Designing a nanobody against a phytoplasma DUF2963 protein

A lone phenylalanine ends the tyrosine-rich chain of the target, a DUF2963 domain-containing protein from Paulownia witches'-broom phytoplasma. The sequence used may be just one domain of the protein.

Target: MYSYDGKTIYSITEYDSKTRNLIKKTLYYSNGKISYITEYNPQTGNEIKYIAYKKDGKTIDSIIEYDPQIENRTKYTLYNSDGTIKMVQTF

Starting nanobody: QVQLVESGGGLVQAGGSLRLSCAASGYIPSRYFMGWFRQAPGKEREGVAAMNIGGTRTLYADSVKGRFTISRDKGKNTVYLQMDSLKPEDTATYYCAASPFPFNPDLYDHWGQGTQVTVSS

Backbone model:
């Protein structure tokens, strides 16, 4: 199956011990550095936040947030290389 | 494997309009965005417009808000970019992409040829 980035070499998945729902999934660039992180609501298992990193694995590129109660509501934040906000949009 | 092919570019006078198309083959996950990046000579590739697969959410770069409209045809794996009130600074090669992050070019190893848009003054 084709990957959106073609670069991810592995992922680490973390689960809540009580609910057994996903709580966090970390994907890595082929250079071994963090590519993006998905965070989940441990009560529902629903995705709530995505954090994308630049190739250095340290600088945040962008964040997507979902409202867990209103699935249509999403906030997108894009960052400059210096960590300041470049753009914020809500849907 | 997903392939994305851009078309619809051309030469247009300032104030004119163009409509770009992006044909996708293969499966795109429901949480992904499809959208458009552009790159002018000597500049970095930047996000232009994106929408989620369901078509209910759209994002636009500030430089194109009110002038560009992204849309899709649910019966086809095709995404469109309607570009109105074009300016010389919109001149660039335009690329289509699908990704869980609408405007992050670092997540892509491979870009297609793109489609050229040239806006004359």
């Amino acid at each position: 199956m084709y990957s959106y980035d073609g670069k991810t070499i592995y992922s680490i998945t973390e689960y809540d011990s009580k609910t057994r729902n996903l709580i966090k999934k970390t994907l890595y660039y082929s250079n071994g550095k963090i590519s993006y992180i998905t965070e989940y609501n441990p009560q529902t298992g629903n995705e709530i936040k995505y954090i994308a990193y630049k190739k250095d694995g340290k600088t945040i590129d962008s964040i997507i947030e979902y409202d867990p109660q209103i699935e249509n509501r999403t906030k997108y934040t894009l960052y400059n290389s210096d960590g300041t906000i470049k753009m914020v949009q809500t849907f | 494997q997903v392939q994305l092919v851009e078309s619809g570019g051309g030469l247009v006078q300032a104030g004119g309009s163009l409509r770009l198309s992006c044909a996708a083959s293969g499966y795109i996950p429901s949480r992904y965005f499809m959208g458009w990046f552009r790159q002018a000579p000597g500049k970095e590739r930047e996000g232009v417009a994106a929408m989620n697969i369901g078509g209910t959410r759209t994002l636009y770069a500030d430089s194109v808000k009110g002038r560009f409209t992204i849309s899709r045809d649910k019966g086809k794996n095709t995404v469109y970019l309607q570009m109105d009130s074009l300016k010389p600074e919109d001149t660039a090669t335009y690329y289509c992409a699908a990704s869980p992050f609408p405007f992050n070019p670092d997540l892509y190893d491979h870009w297609g040829q793109g489609t050229q848009v040239t806006v004359s003054s």

All structures and changes in binding here come from computation, with nothing measured. Each variant is built on and compared with the baseline, the best design so far. Residues are numbered sequentially along each chain, without an antibody scheme, and mutations are always in the nanobody.

Problem: The starting design has no reliable placement on the target, so its contacts are unknown. What does Pro102Glu do in CDR3?

Solution: The mutation is predicted to be deleterious and is dropped. The variant has no reliable placement either, so contacts cannot explain the result.

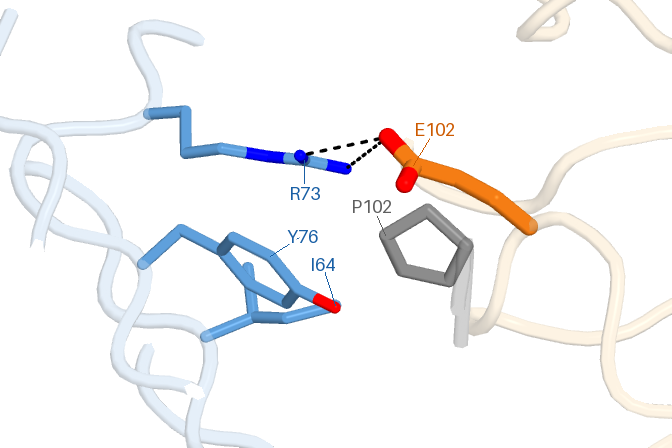
Pro102Glu near target Ile64, Arg73 and Tyr76, with the old side chain gray, the new one orange and target residues blue. Throughout, dashed lines are the polar contacts of just the one model drawn; only those that persist from model to model count as bonds in the text.

Problem: Tyr32 in CDR1 likewise has no known partner. What comes of removing its hydroxyl with Tyr32Phe?

Solution: The predicted effect is neutral. The binding position remains uncertain, and the baseline stays.

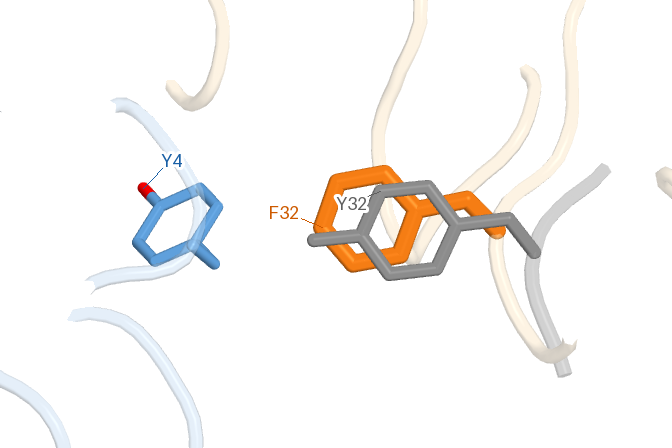
Tyr32Phe near target Tyr4.

Problem: How does Arg57Phe + Thr58Ser fare in CDR2, where neither original residue has established contacts?

Solution: The pair is predicted to be beneficial and becomes the baseline. The nanobody now settles into a defined position, with Phe57 against target Tyr76, Gln89 and Phe91, while Ser58 makes no lasting contact. A ring plausibly suits this aromatic patch, though this variant cannot separate the two mutations.

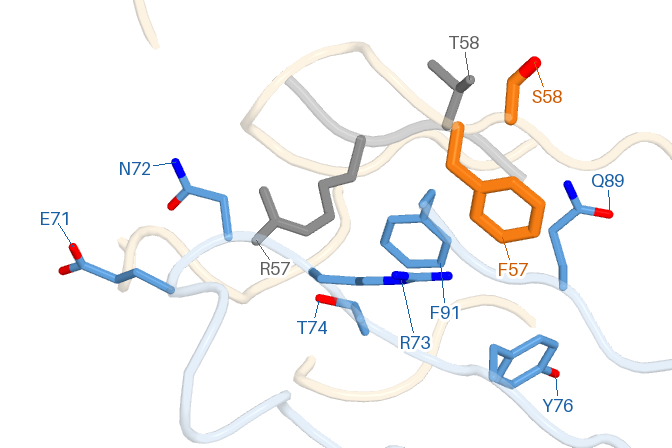
Arg57Phe + Thr58Ser, with target residues including Tyr76, Gln89 and Phe91.

Problem: Phe57 lies against target Tyr76, Gln89 and Phe91. What happens when Phe57Tyr adds a hydroxyl?

Solution: This is predicted to be deleterious, and Phe57 stays. The model can no longer place the nanobody with confidence. Perhaps the hydroxyl must shed water without finding a hydrogen-bond partner.

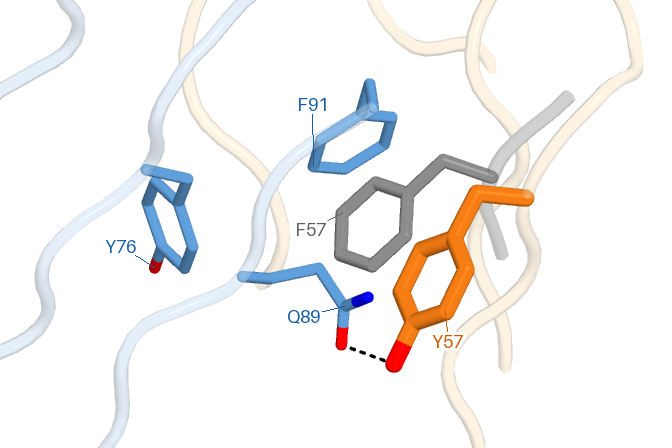
Phe57Tyr beside target Tyr76, Gln89 and Phe91.

Problem: Pro100 in CDR3 rests on target Tyr50. What is the effect of Pro100Arg?

Solution: Predicted to be beneficial, it joins the baseline. Arg100 still rests on Tyr50, but also hydrogen-bonds to it and forms a salt bridge with target Glu47. Arginine probably suits the spot because its long stem can lie along a ring while its charged tip reaches polar groups.

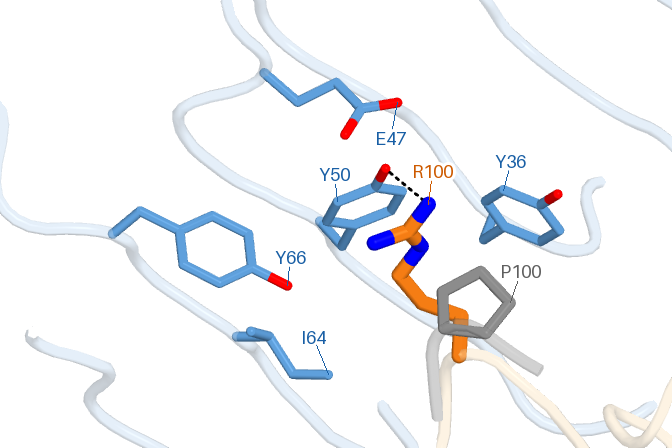
Pro100Arg with target Tyr36, Glu47, Tyr50, Ile64 and Tyr66.

Problem: Thr56 in CDR2 only grazes target Phe91. How does Thr56Trp compare?

Solution: The prediction is deleterious, so Thr56 remains. Trp56 packs against target Asn72 and Phe91, but the nanobody's Asn52 loses its own contact with Phe91. The bulky ring may displace a neighbor that already fits.

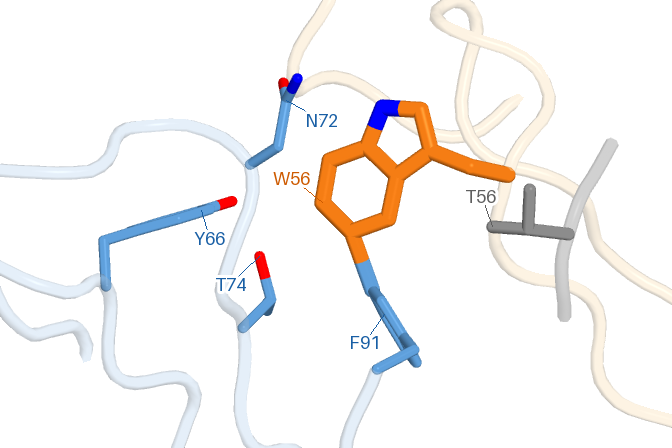
Thr56Trp with target Tyr66, Asn72, Thr74 and Phe91.

Problem: Phe103 in CDR3 has no consistent contact with the target. What does Phe103Tyr change?

Solution: The mutation is predicted to be beneficial and is carried forward. Tyr103 meets target Leu78, although Phe57 loses target Tyr76 and Asp106 loses target Tyr29. A ring with a polar tip may suit a partly exposed position, but this exchange of contacts does not fully explain the gain.

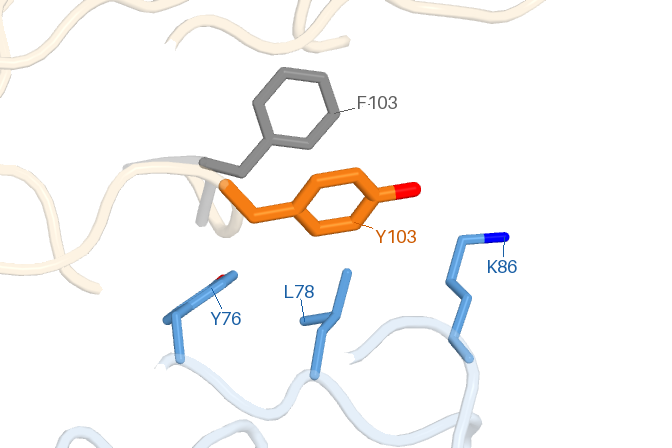
Phe103Tyr near target Tyr76, Leu78 and Lys86.

Problem: Arg100 now pairs with target Glu47, hydrogen-bonds to Tyr50 and Tyr66, and leans on Tyr50 and Ile64. What follows from Arg100Ala?

Solution: It is predicted to be strongly deleterious, and the arginine stays. Ala100 retains only the packing on Tyr50, and the nanobody's Arg31 also loses its salt bridge with Glu47. Like proline, alanine lacks the reach and polar tip that this region seems to reward.

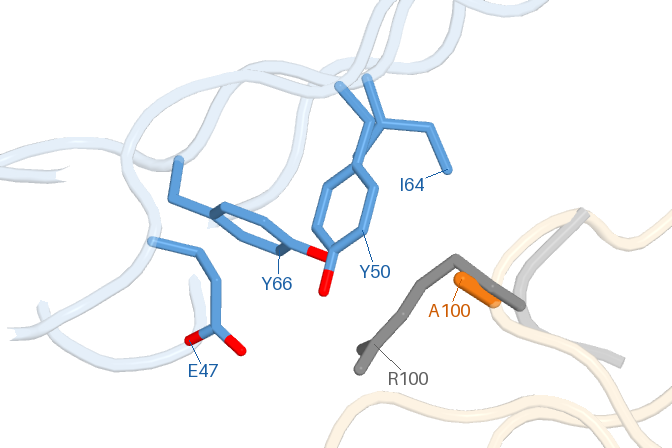
Arg100Ala with target Glu47, Tyr50, Ile64 and Tyr66.

Problem: In CDR3, Pro102 touches target Tyr76 and Asp106 touches target Lys55. How does Pro102Thr + Asp106Glu perform?

Solution: Together the mutations are predicted to be strongly deleterious, and both are discarded. The complex loses its defined arrangement. Replacing proline may loosen the loop, or the longer acid may fit poorly, but neither can be singled out.

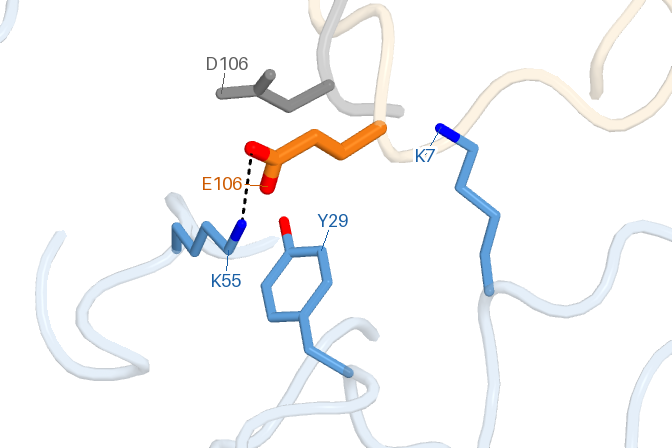
The Asp106Glu mutation near target Lys7, Tyr29 and Lys55.

Problem: Arg31 in CDR1 forms a salt bridge with target Glu47 and lies against Tyr66. What does Arg31Ile do?

Solution: A strongly deleterious effect is predicted, so Arg31 is retained. No dependable placement survives. Isoleucine is short and uncharged, and the lost pairing with Glu47 is a likely cause.

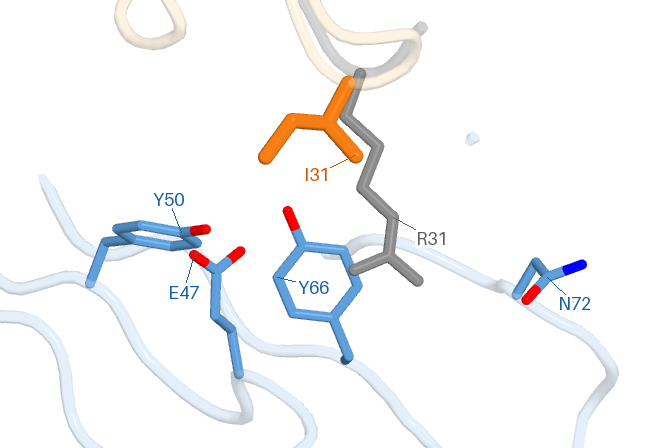
Arg31Ile with target Glu47, Tyr50, Tyr66 and Asn72.

Problem: Neither Ser58 in CDR2 nor Ser99 in CDR3 steadily touches the target. What results from Ser58Thr + Ser99Gly?

Solution: This variant is predicted to be beneficial and becomes the baseline, restoring the original Thr58. That residue makes a backbone hydrogen bond to target Gln89, while Gly99 has no stable partner. Elsewhere, Phe33 gains target Ile64, Phe57 regains Tyr76, and Arg100 reaches Tyr36. The loops may seat better, through either mutation or both.

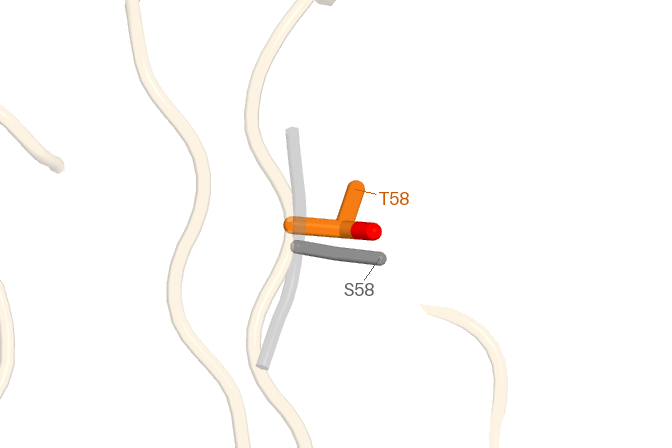
The Ser58Thr mutation, with no target residue near enough to draw.

Problem: Phe101 in CDR3 sits among target Tyr36, Tyr50, Ala52 and Ile64. What is the outcome of Phe101Lys?

Solution: The change is predicted to be strongly deleterious and is not adopted. The nanobody's position becomes uncertain, probably because a flexible, charged chain is a poor substitute for a flat ring on this hydrophobic surface.

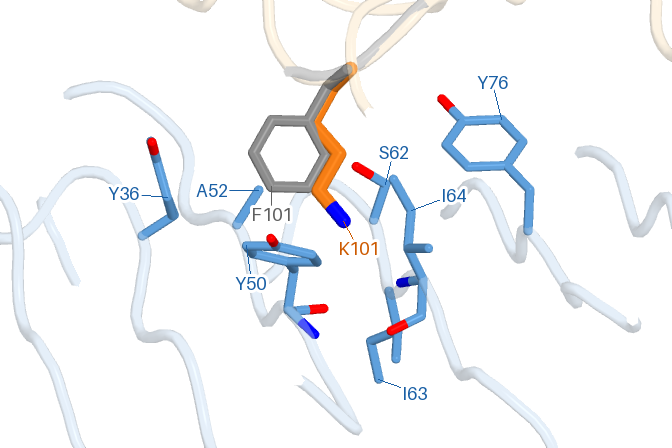
Phe101Lys laid onto the earlier design's pose, with target residues including Tyr36, Tyr50, Ala52 and Ile64.

Problem: Leu107 in CDR3 contacts target Tyr29, Ala52 and Asp61. How does Leu107Lys fare?

Solution: It is predicted to be deleterious, leaving Leu107 in place. Lys107 still touches Ala52 and hydrogen-bonds to target Tyr29, Ser35 and the backbone of Ser35 and Tyr53. Asp106 gains a salt bridge with target Lys55 and Trp111 meets target Tyr4, but Asn104 stops packing against Asp61. The new polar bonds may not repay the cost of taking a charge out of water and giving up leucine's fit.

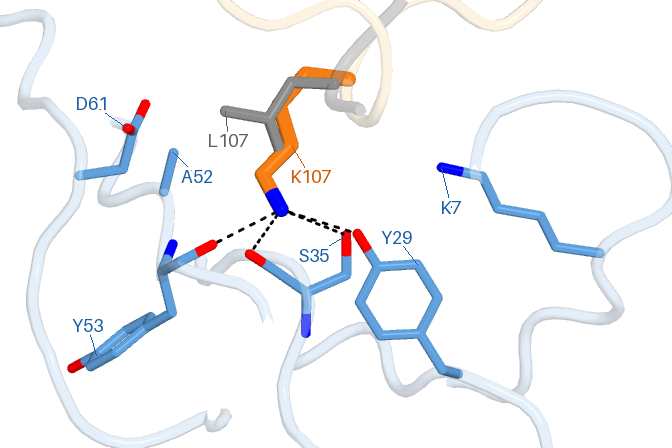
Leu107Lys with target residues including Tyr29, Ser35, Ala52, Tyr53 and Asp61.

Problem: Phe57 again touches target Tyr76, Gln89 and Phe91. What happens when Phe57Arg restores the starting residue?

Solution: The reversal is predicted to be strongly deleterious and is rejected. Arg57 keeps Phe91 but turns to target Asn72 and Thr74, hydrogen-bonding to both. Phe33 and Tyr103 pick up Tyr76 and Leu59 picks up Phe91, while Phe33 loses Ile64 and Phe91, and Asn52 loses Phe91. This single mutation supports the idea that the phenyl ring organizes the surrounding packing.

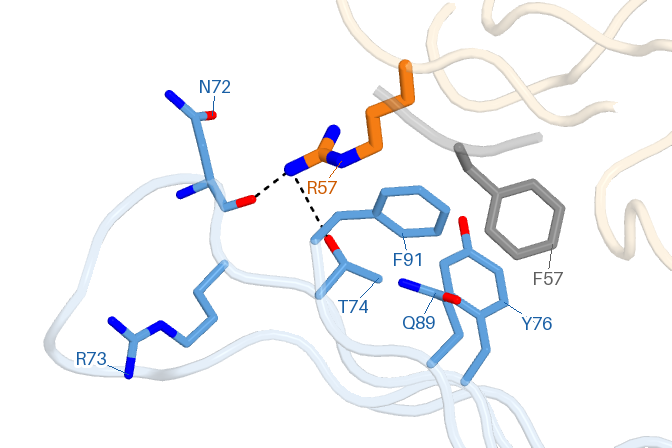
Phe57Arg with target residues including Asn72, Thr74, Tyr76, Gln89 and Phe91.

Problem: Phe101 covers target Tyr36, Tyr50, Ala52 and Ile64, while Asn104 in CDR3 touches and hydrogen-bonds to target Asp61. What does Phe101Trp + Asn104Leu do?

Solution: The pair is predicted to be strongly deleterious, and the baseline holds. The nanobody shifts, with Trp101 leaving Tyr36 to add Ile51, Ser62 and Ile63, and Leu104 only brushing the target. New contacts appear, including a salt bridge from the nanobody's Asp62 to target Lys86, but Arg100 loses its hydrogen bond to Tyr50 and Tyr103 leaves Leu78. An oversized ring, the missing bond to Asp61, or both could be responsible.

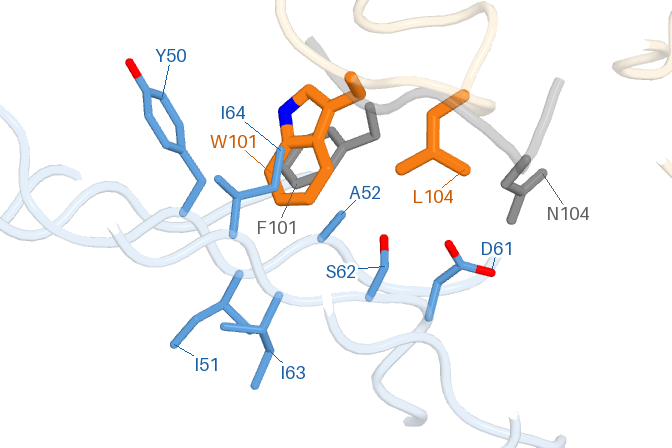
Phe101Trp + Asn104Leu with target residues including Tyr50, Ala52, Asp61 and Ile64.

Problem: What does Phe57Leu do to the position that meets target Tyr76, Gln89 and Phe91?

Solution: Leucine is predicted to be deleterious, so phenylalanine stays. Leu57 keeps Gln89 and Phe91 but misses Tyr76. Phe33 loses target Ile64, Leu59 loses Met87, and Arg100 trades Tyr36 for Ile64 and a hydrogen bond to Tyr66. Hydrophobicity alone appears insufficient without the span of a ring.

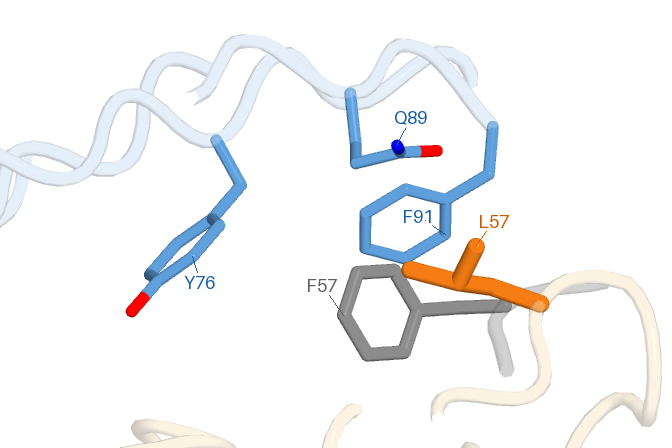
Phe57Leu beside target Tyr76, Gln89 and Phe91.

The best design overall carries Arg57Phe + Ser99Gly + Pro100Arg + Phe103Tyr. It has a confidently modelled interface and is predicted to bind far better than the start.

Final nanobody: QVQLVESGGGLVQAGGSLRLSCAASGYIPSRYFMGWFRQAPGKEREGVAAMNIGGTFTLYADSVKGRFTISRDKGKNTVYLQMDSLKPEDTATYYCAAGRFPYNPDLYDHWGQGTQVTVSS

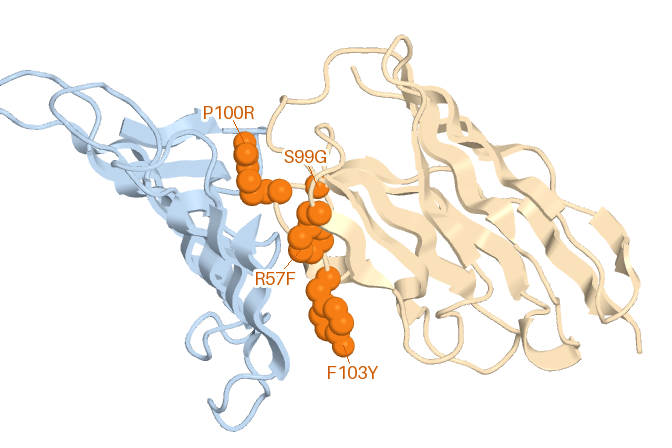
The final complex, with the target pale blue, the nanobody pale orange and side chains that differ from the start as orange spheres.

The predictions favor a binder that covers the target's strands with fitted aromatic and hydrophobic side chains. Position 57 prefers phenylalanine against target Tyr76, Gln89 and Phe91, over tyrosine, leucine or arginine. Phe101 covers target Tyr36, Tyr50, Ala52 and Ile64. Around them, the nanobody's Phe33, Asn52, Leu59 and Pro102 add packing, Tyr103 meets target Leu78 and Lys86, and Leu107 suits the surface at target Tyr29 and Ala52.

Polar groups are favored where they have suitable partners. Arg31 supplies a positive charge for target Glu47. Position 100 calls for arginine's long, hydrogen-bonding side chain, which in the final model engages target Tyr36 and Tyr50 without its earlier salt bridge. Thr58 bonds through the backbone to target Gln89, and Asn104 to Asp61, though neither is tested alone.

The predictions argue against lysine at 101 or 107, tryptophan at 56, and shortening either Arg31 or Arg100. New hydrogen bonds or extra bulk are not enough when they disturb packing that already fits.